The target is a DUF2188 domain-containing protein from Alphaproteobacteria, possibly one domain of a longer chain: MATAAIHIVPDDSFDDWIVRGDIGDEFGHYPTREAAERVAEAIAQQRETELVVHLPDGRTTCRSFAKGWLARLFRR
The starting antibody Fv, with each chain numbered sequentially from its first residue: VH: EVKLVESGEGLVKPGGSLKLSCAASGFTFSSYRMSWVRQTPEKRLDWVAYISRGGSSTYYADTVKGRFTISRDNARNTLYLQMSSLKSEDTAMYYCTRGMDARYYLYMDVWGTGTTVTVSS VL: DIVMTQSQKFMSTSVGDRVSVTCKASQNILDDLAWYQQKSGQSPKVVIYSASDRYSGVPDRFTGSGSGTDFTLTISNVQSEDLAEYFCHQSFTFPQTFGGGTKLEIK
Nothing here was measured in the laboratory: the structures, and every statement about better or worse binding, are computational predictions.

The first candidate carries three mutations: S to H at heavy-chain position 52, Y to W at heavy-chain position 104 and F to Y at light-chain position 92. It is predicted to impair binding severely, so the starting design remains the running best. There, heavy-chain Y104 hydrogen-bonds to target E34 and packs against E34, A35 and R38, while light-chain F92 lies on V39 and A42. Heavy-chain S52 only grazes D15 and D16. The variant has no reliably modelled arrangement to compare. One inference is that the added bulk, two larger side chains in the heavy chain, is hard to fit.

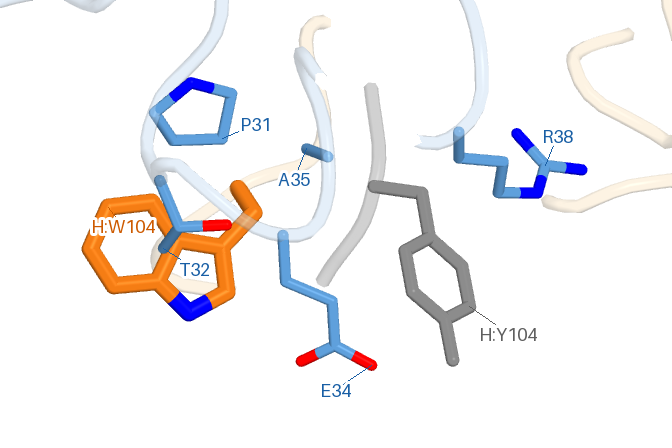
Heavy-chain Y104W near target P31, T32, E34, A35 and R38, with the old side chain gray, the new one orange and target residues blue; the variant is laid onto the earlier pose. Dashes in these pictures mark polar contacts in a single prediction; a bond that most other predictions lack is treated as absent in the text.

The second candidate has G to N at heavy-chain position 54, S to N at heavy-chain position 57, D to E at heavy-chain position 101 and F to Y at light-chain position 94. It outperforms the running best in silico and replaces it. Heavy-chain N54 keeps its backbone hydrogen bond to target D15 and adds one to S13. N57 still hydrogen-bonds to D11 and now also packs on D11, D16 and H29. Light-chain Y94 keeps the backbone pairing with F27 and gains a hydrogen bond to H29, while heavy-chain E101 stays against P31. The new polar groups plausibly suit this polar loop and strand, though the four mutations cannot be credited separately.

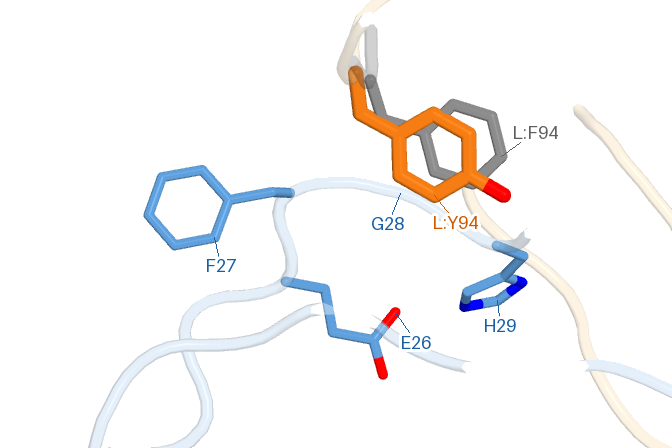
Light-chain F94Y beside target E26, F27, G28 and H29.

The third candidate combines Y to F at heavy-chain position 50, N to R at heavy-chain position 57 and L to R at light-chain position 30. Predicted affinity falls sharply, and the mutations are dropped. In the running best, heavy-chain Y50 hydrogen-bonds to target D16 and packs on H29, N57 contacts D11, D16 and H29, and light-chain L30 packs on R38 and A42. None of these contacts can be traced in the variant, whose modelled placement is unreliable. A likely contributor is light-chain R30, which would set a positive charge near the positive R38.

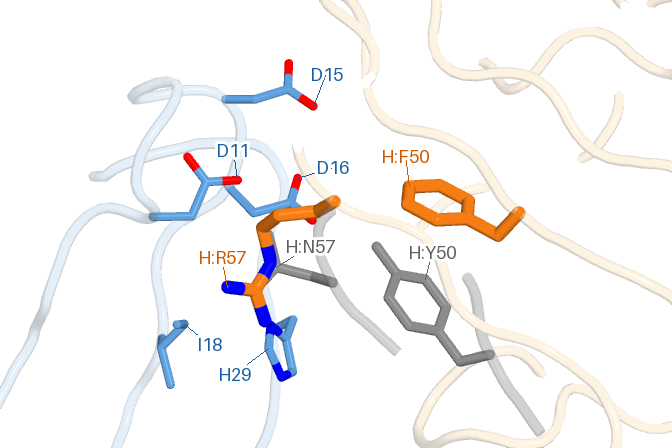
Heavy-chain N57R and Y50F around target D11, D15, D16, I18 and H29.

The fourth candidate changes Y to D at heavy-chain position 50, Y to N at heavy-chain position 59 and L to N at light-chain position 30. It scores far below the running best, which stands. Heavy-chain Y50 again gives up its place beside target D16 and H29, Y59 its packing on E26, and light-chain L30 its packing on R38 and A42. The model offers no dependable replacement contacts. Heavy-chain D50 probably hurts, because it would bring a negative charge towards the negative D16.

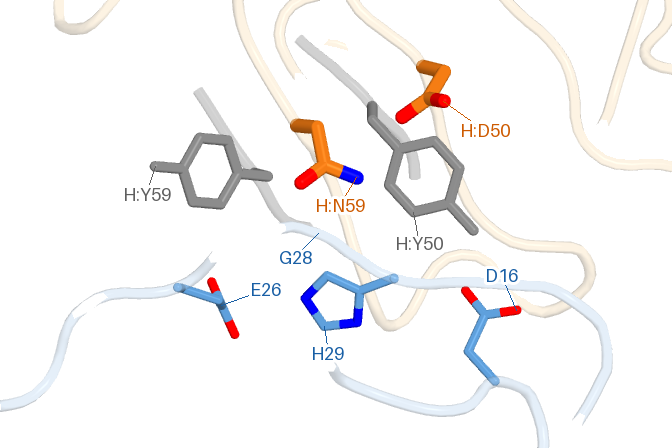
Heavy-chain Y59N and Y50D near target D16, E26, G28 and H29.

The fifth candidate brings R to S at heavy-chain position 33, N to V at heavy-chain position 57, F to Y at light-chain position 92 and Y to S at light-chain position 94. It is predicted to diminish binding greatly and is not carried forward. Heavy-chain R33 had formed a salt bridge with target D16, hydrogen-bonded to the backbone of D15 and packed on P31; N57 had hydrogen-bonded to D11. No trustworthy complex emerges for the variant. Part of the cost may be that heavy-chain V57 has no polar side-chain group to offer D11.

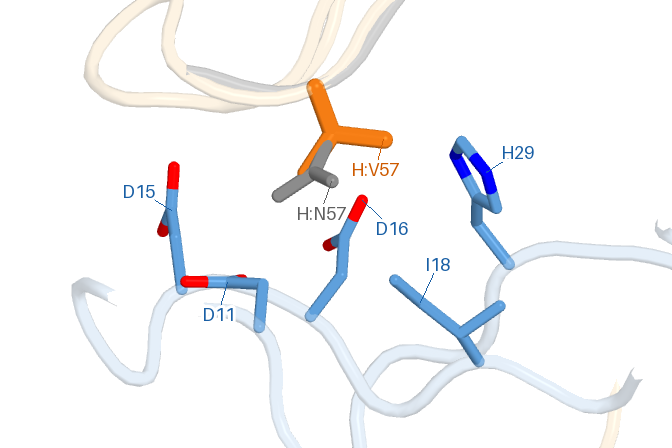
Heavy-chain N57V, laid onto the earlier pose, near target D11, D15, D16, I18 and H29.

The sixth candidate pairs R to S at heavy-chain position 33 with D to S at light-chain position 31 and Y to R at light-chain position 94. It underperforms the running best by a wide margin, so nothing changes. Two salt bridges are at stake: heavy-chain R33 with target D16, and light-chain D31 with R38. Light-chain Y94 also packs on F27, G28 and H29. The variant's own contacts are too uncertain to read, but neutral serine cannot replace either charged partner, which probably matters.

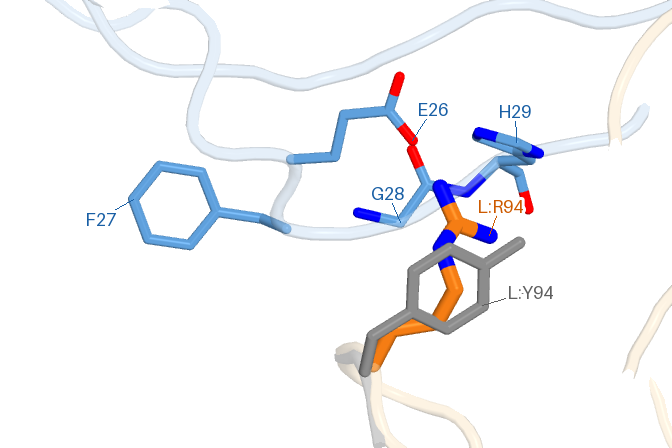
Light-chain Y94R, laid onto the earlier pose, beside target E26, F27, G28 and H29.

The seventh candidate has three heavy-chain mutations: R to S at position 33, N to Y at position 54 and Y to M at position 59. Predicted affinity falls, though less drastically than in the sixth, and the running best is kept. Here the contacts can be compared. Heavy-chain S33 no longer holds the target at all, Y54 keeps D15 but loses S13, and M59 moves its packing from E26 to H29. Heavy-chain G55 and S56 gain hydrogen bonds to the acidic loop, yet R53 loses its salt bridge with D15. The shorter, uncharged S33 is a plausible weak point.

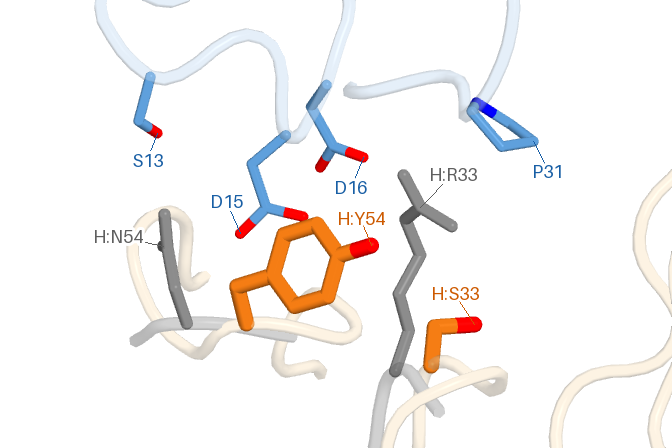
Heavy-chain N54Y and R33S near target S13, D15, D16 and P31.

The eighth candidate carries E to D at heavy-chain position 101, plus D to N at position 31, S to G at position 91 and Y to D at position 94 in the light chain. It scores well below the running best and is set aside. Heavy-chain D101 still packs on target P31, and light-chain G91 has as little contact with Y30 as S91 did. Light-chain N31, however, loses the salt bridge with R38, and D94 keeps its hydrogen bonds but packs only on G28. The lost charge pairing and aromatic surface probably outweigh a new salt bridge between heavy-chain R33 and D15.

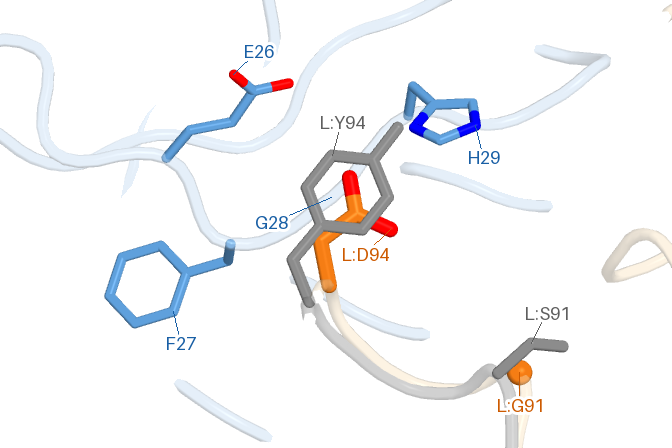
Light-chain Y94D and S91G near target E26, F27, G28 and H29.

The ninth candidate changes R to S at position 53, N to G at position 54 and R to E at position 103, all in the heavy chain. Binding is predicted to be strongly impaired, and the running best holds. Heavy-chain S53 keeps hydrogen bonds to target D15 but not the salt bridge, and G54 is left with a backbone hydrogen bond to S13. R103 had formed a salt bridge with E34; E103 sits against that same residue. The whole binder shifts, perhaps partly because these two negative charges repel.

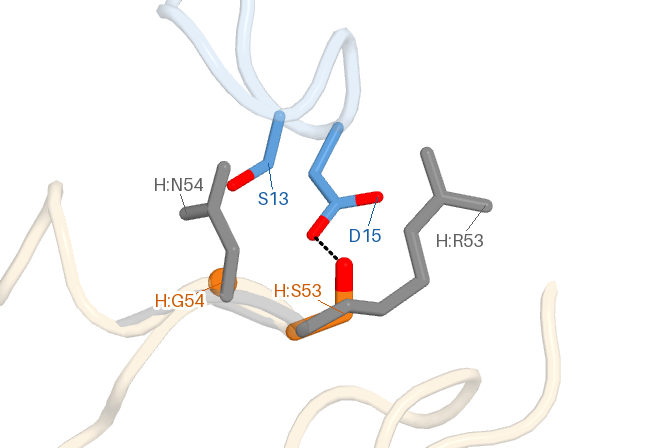
Heavy-chain R53S and N54G beside target S13 and D15, with the old binder laid onto the new pose.

The tenth candidate introduces R to K at heavy-chain position 53, Y to N at heavy-chain position 105 and D to F at light-chain position 32. It scores above the running best and takes its place. Heavy-chain K53 stays positive and packs on target D15, keeping its backbone hydrogen bond there. N105, like Y105, makes no steady contact, but neighbouring L106 now packs on P31. Light-chain F32 exchanges a salt bridge with R38 for packing on V39. That nonpolar match may help, with light-chain D31 still available to R38, but the gain belongs to the set.

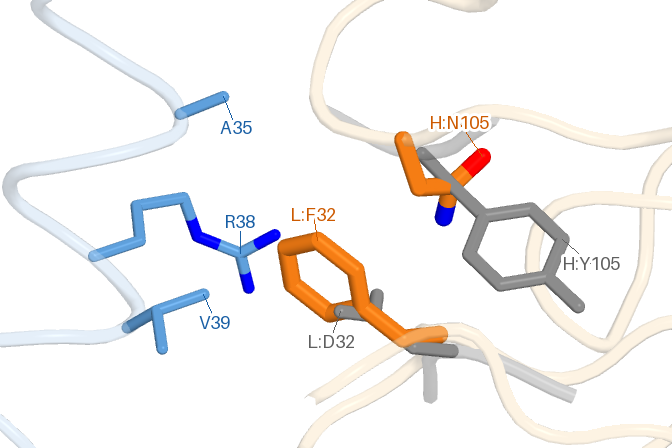
Light-chain D32F and heavy-chain Y105N near target A35, R38 and V39.

The eleventh candidate contains Y to W at heavy-chain position 50, N to S at heavy-chain position 54 and Y to T at light-chain position 94. It underperforms in silico, and its mutations are discarded. Heavy-chain W50 still packs on target D16 and H29 but loses the hydrogen bond to D16. S54 hardly reaches S13 and D15. Light-chain T94 retains only the backbone pairing with F27, having lost its packing and the hydrogen bond to H29. The small, non-aromatic T94 plausibly covers the strand less well.

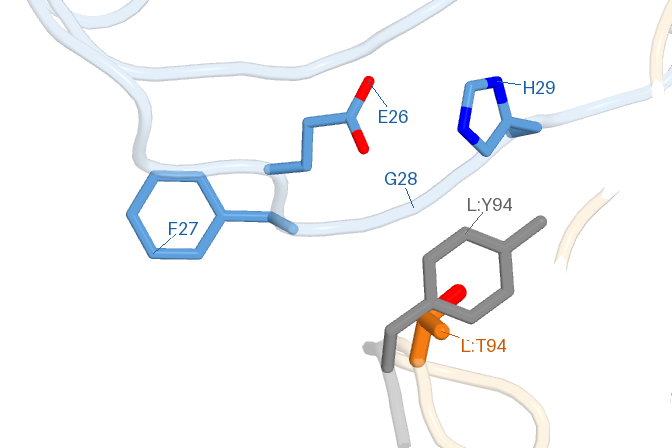
Light-chain Y94T beside target E26, F27, G28 and H29.

The twelfth candidate combines Y to F at heavy-chain position 104, L to Y at heavy-chain position 106 and T to S at light-chain position 93. Predicted affinity drops steeply, leaving the running best in place. Heavy-chain F104 still packs on target E34 and R38 but loses A35 and the hydrogen bond to E34. Y106 loses its hold on P31, while light-chain S93 still packs on F27. The missing hydroxyl on F104 is one likely cost, since it leaves no polar side-chain group for this charged patch.

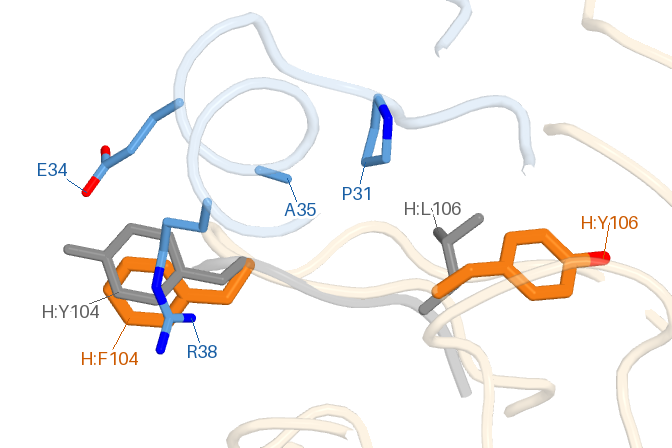
Heavy-chain Y104F and L106Y near target P31, E34, A35 and R38.

The thirteenth candidate has Y to A at heavy-chain position 50, T to K at heavy-chain position 58 and F to W at light-chain position 92. It is predicted to bind much less well and is rejected. Heavy-chain A50 touches nothing steadily, and K58 does no better. Heavy-chain Y59 picks up D16 and H29, but that does not rescue the candidate. Light-chain W92 keeps its backbone hydrogen bond to target Y30 and its packing on V39, yet loses A42 and I43. The small A50 side chain probably leaves a gap where Y50 had been.

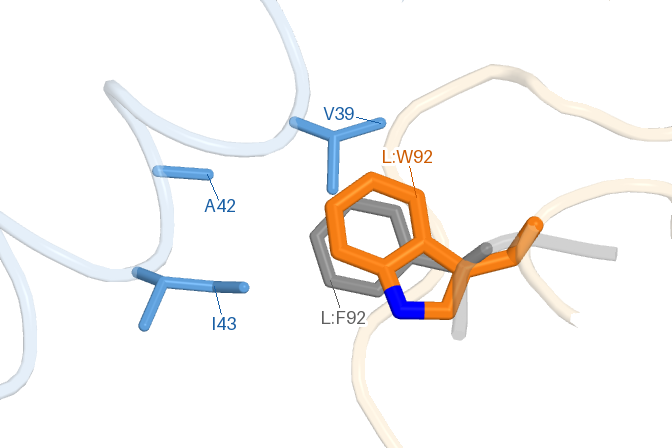
Light-chain F92W near target V39, A42 and I43.

The fourteenth candidate carries A to G at heavy-chain position 102, Y to H at heavy-chain position 104 and Y to H at light-chain position 55. It is predicted to boost binding and becomes the running best. Heavy-chain H104 gives up target E34 and A35, and instead hydrogen-bonds to R38 and packs on it. Heavy-chain G102 and light-chain H55 make no steady contact, as before. Several hydrogen bonds from heavy-chain positions 52, 53 and 54 to D15 and S13 also disappear. The contacts therefore do not explain the gain, and no single mutation can claim it.

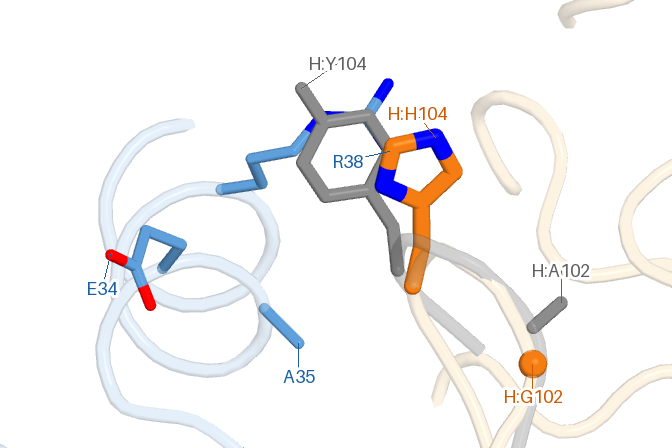
Heavy-chain Y104H and A102G near target E34, A35 and R38.

The fifteenth candidate changes N to H at heavy-chain position 57, E to K at heavy-chain position 101, D to E at light-chain position 31 and F to T at light-chain position 92. It falls far below the running best in silico and is not adopted. At stake are heavy-chain N57 with target D11 and H29, E101 on P31, light-chain D31 with R38, and F92 on V39 and A42. The variant's modelled pose is too uncertain to show what replaces them. Losing the aromatic ring at light-chain position 92 is a plausible part of the damage.

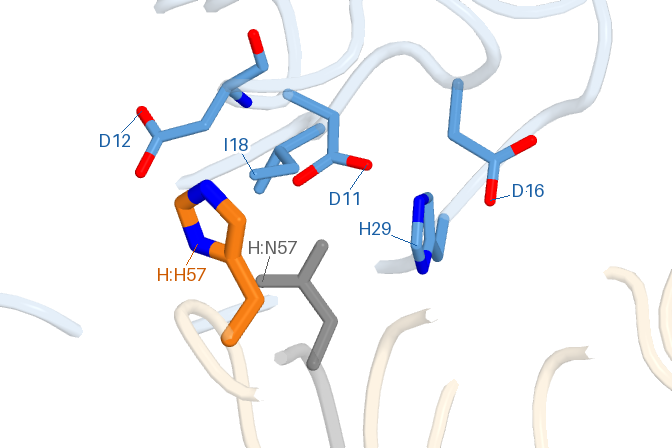
Heavy-chain N57H near target D11, D12, D16, I18 and H29.

The overall best is the fourteenth candidate, predicted to bind far better than the starting design: VH: EVKLVESGEGLVKPGGSLKLSCAASGFTFSSYRMSWVRQTPEKRLDWVAYISKNGSNTYYADTVKGRFTISRDNARNTLYLQMSSLKSEDTAMYYCTRGMEGRHNLYMDVWGTGTTVTVSS VL: DIVMTQSQKFMSTSVGDRVSVTCKASQNILDFLAWYQQKSGQSPKVVIYSASDRHSGVPDRFTGSGSGTDFTLTISNVQSEDLAEYFCHQSFTYPQTFGGGTKLEIK

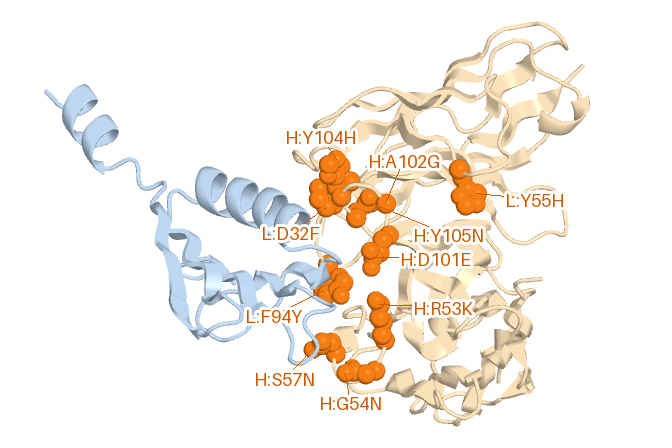
The whole final complex, with the target pale blue, the binder pale orange and the side chains that differ from the start shown as orange spheres.

The predictions favor a binder that answers three features of this target. Its acidic loop, D11 to D16, favors positive and polar heavy-chain residues: R33, K or R at position 53, and N57. Y50 serves both D16 and H29, and every replacement tried there, F, D, W or A, sits in a losing candidate. The strand from F27 to Y30 favors an aromatic residue with a hydroxyl at light-chain position 94; S, R, D and T all appear in candidates that lose. The helix favors light-chain F92 and F32 against its nonpolar face, with L30 and D31 near R38. Heavy-chain H104 also meets R38, while E101 and L106 pack on P31.

What to avoid follows from the same chemistry: negative charge facing the acidic loop or E34, positive charge beside R38, and small or polar replacements for the aromatic residue at light-chain position 92. Even the larger W fares badly there. Because mutations were always tested in groups, these are preferences rather than proven single-residue effects, and the benefit of N54, G102, N105 and light-chain H55 remains unresolved.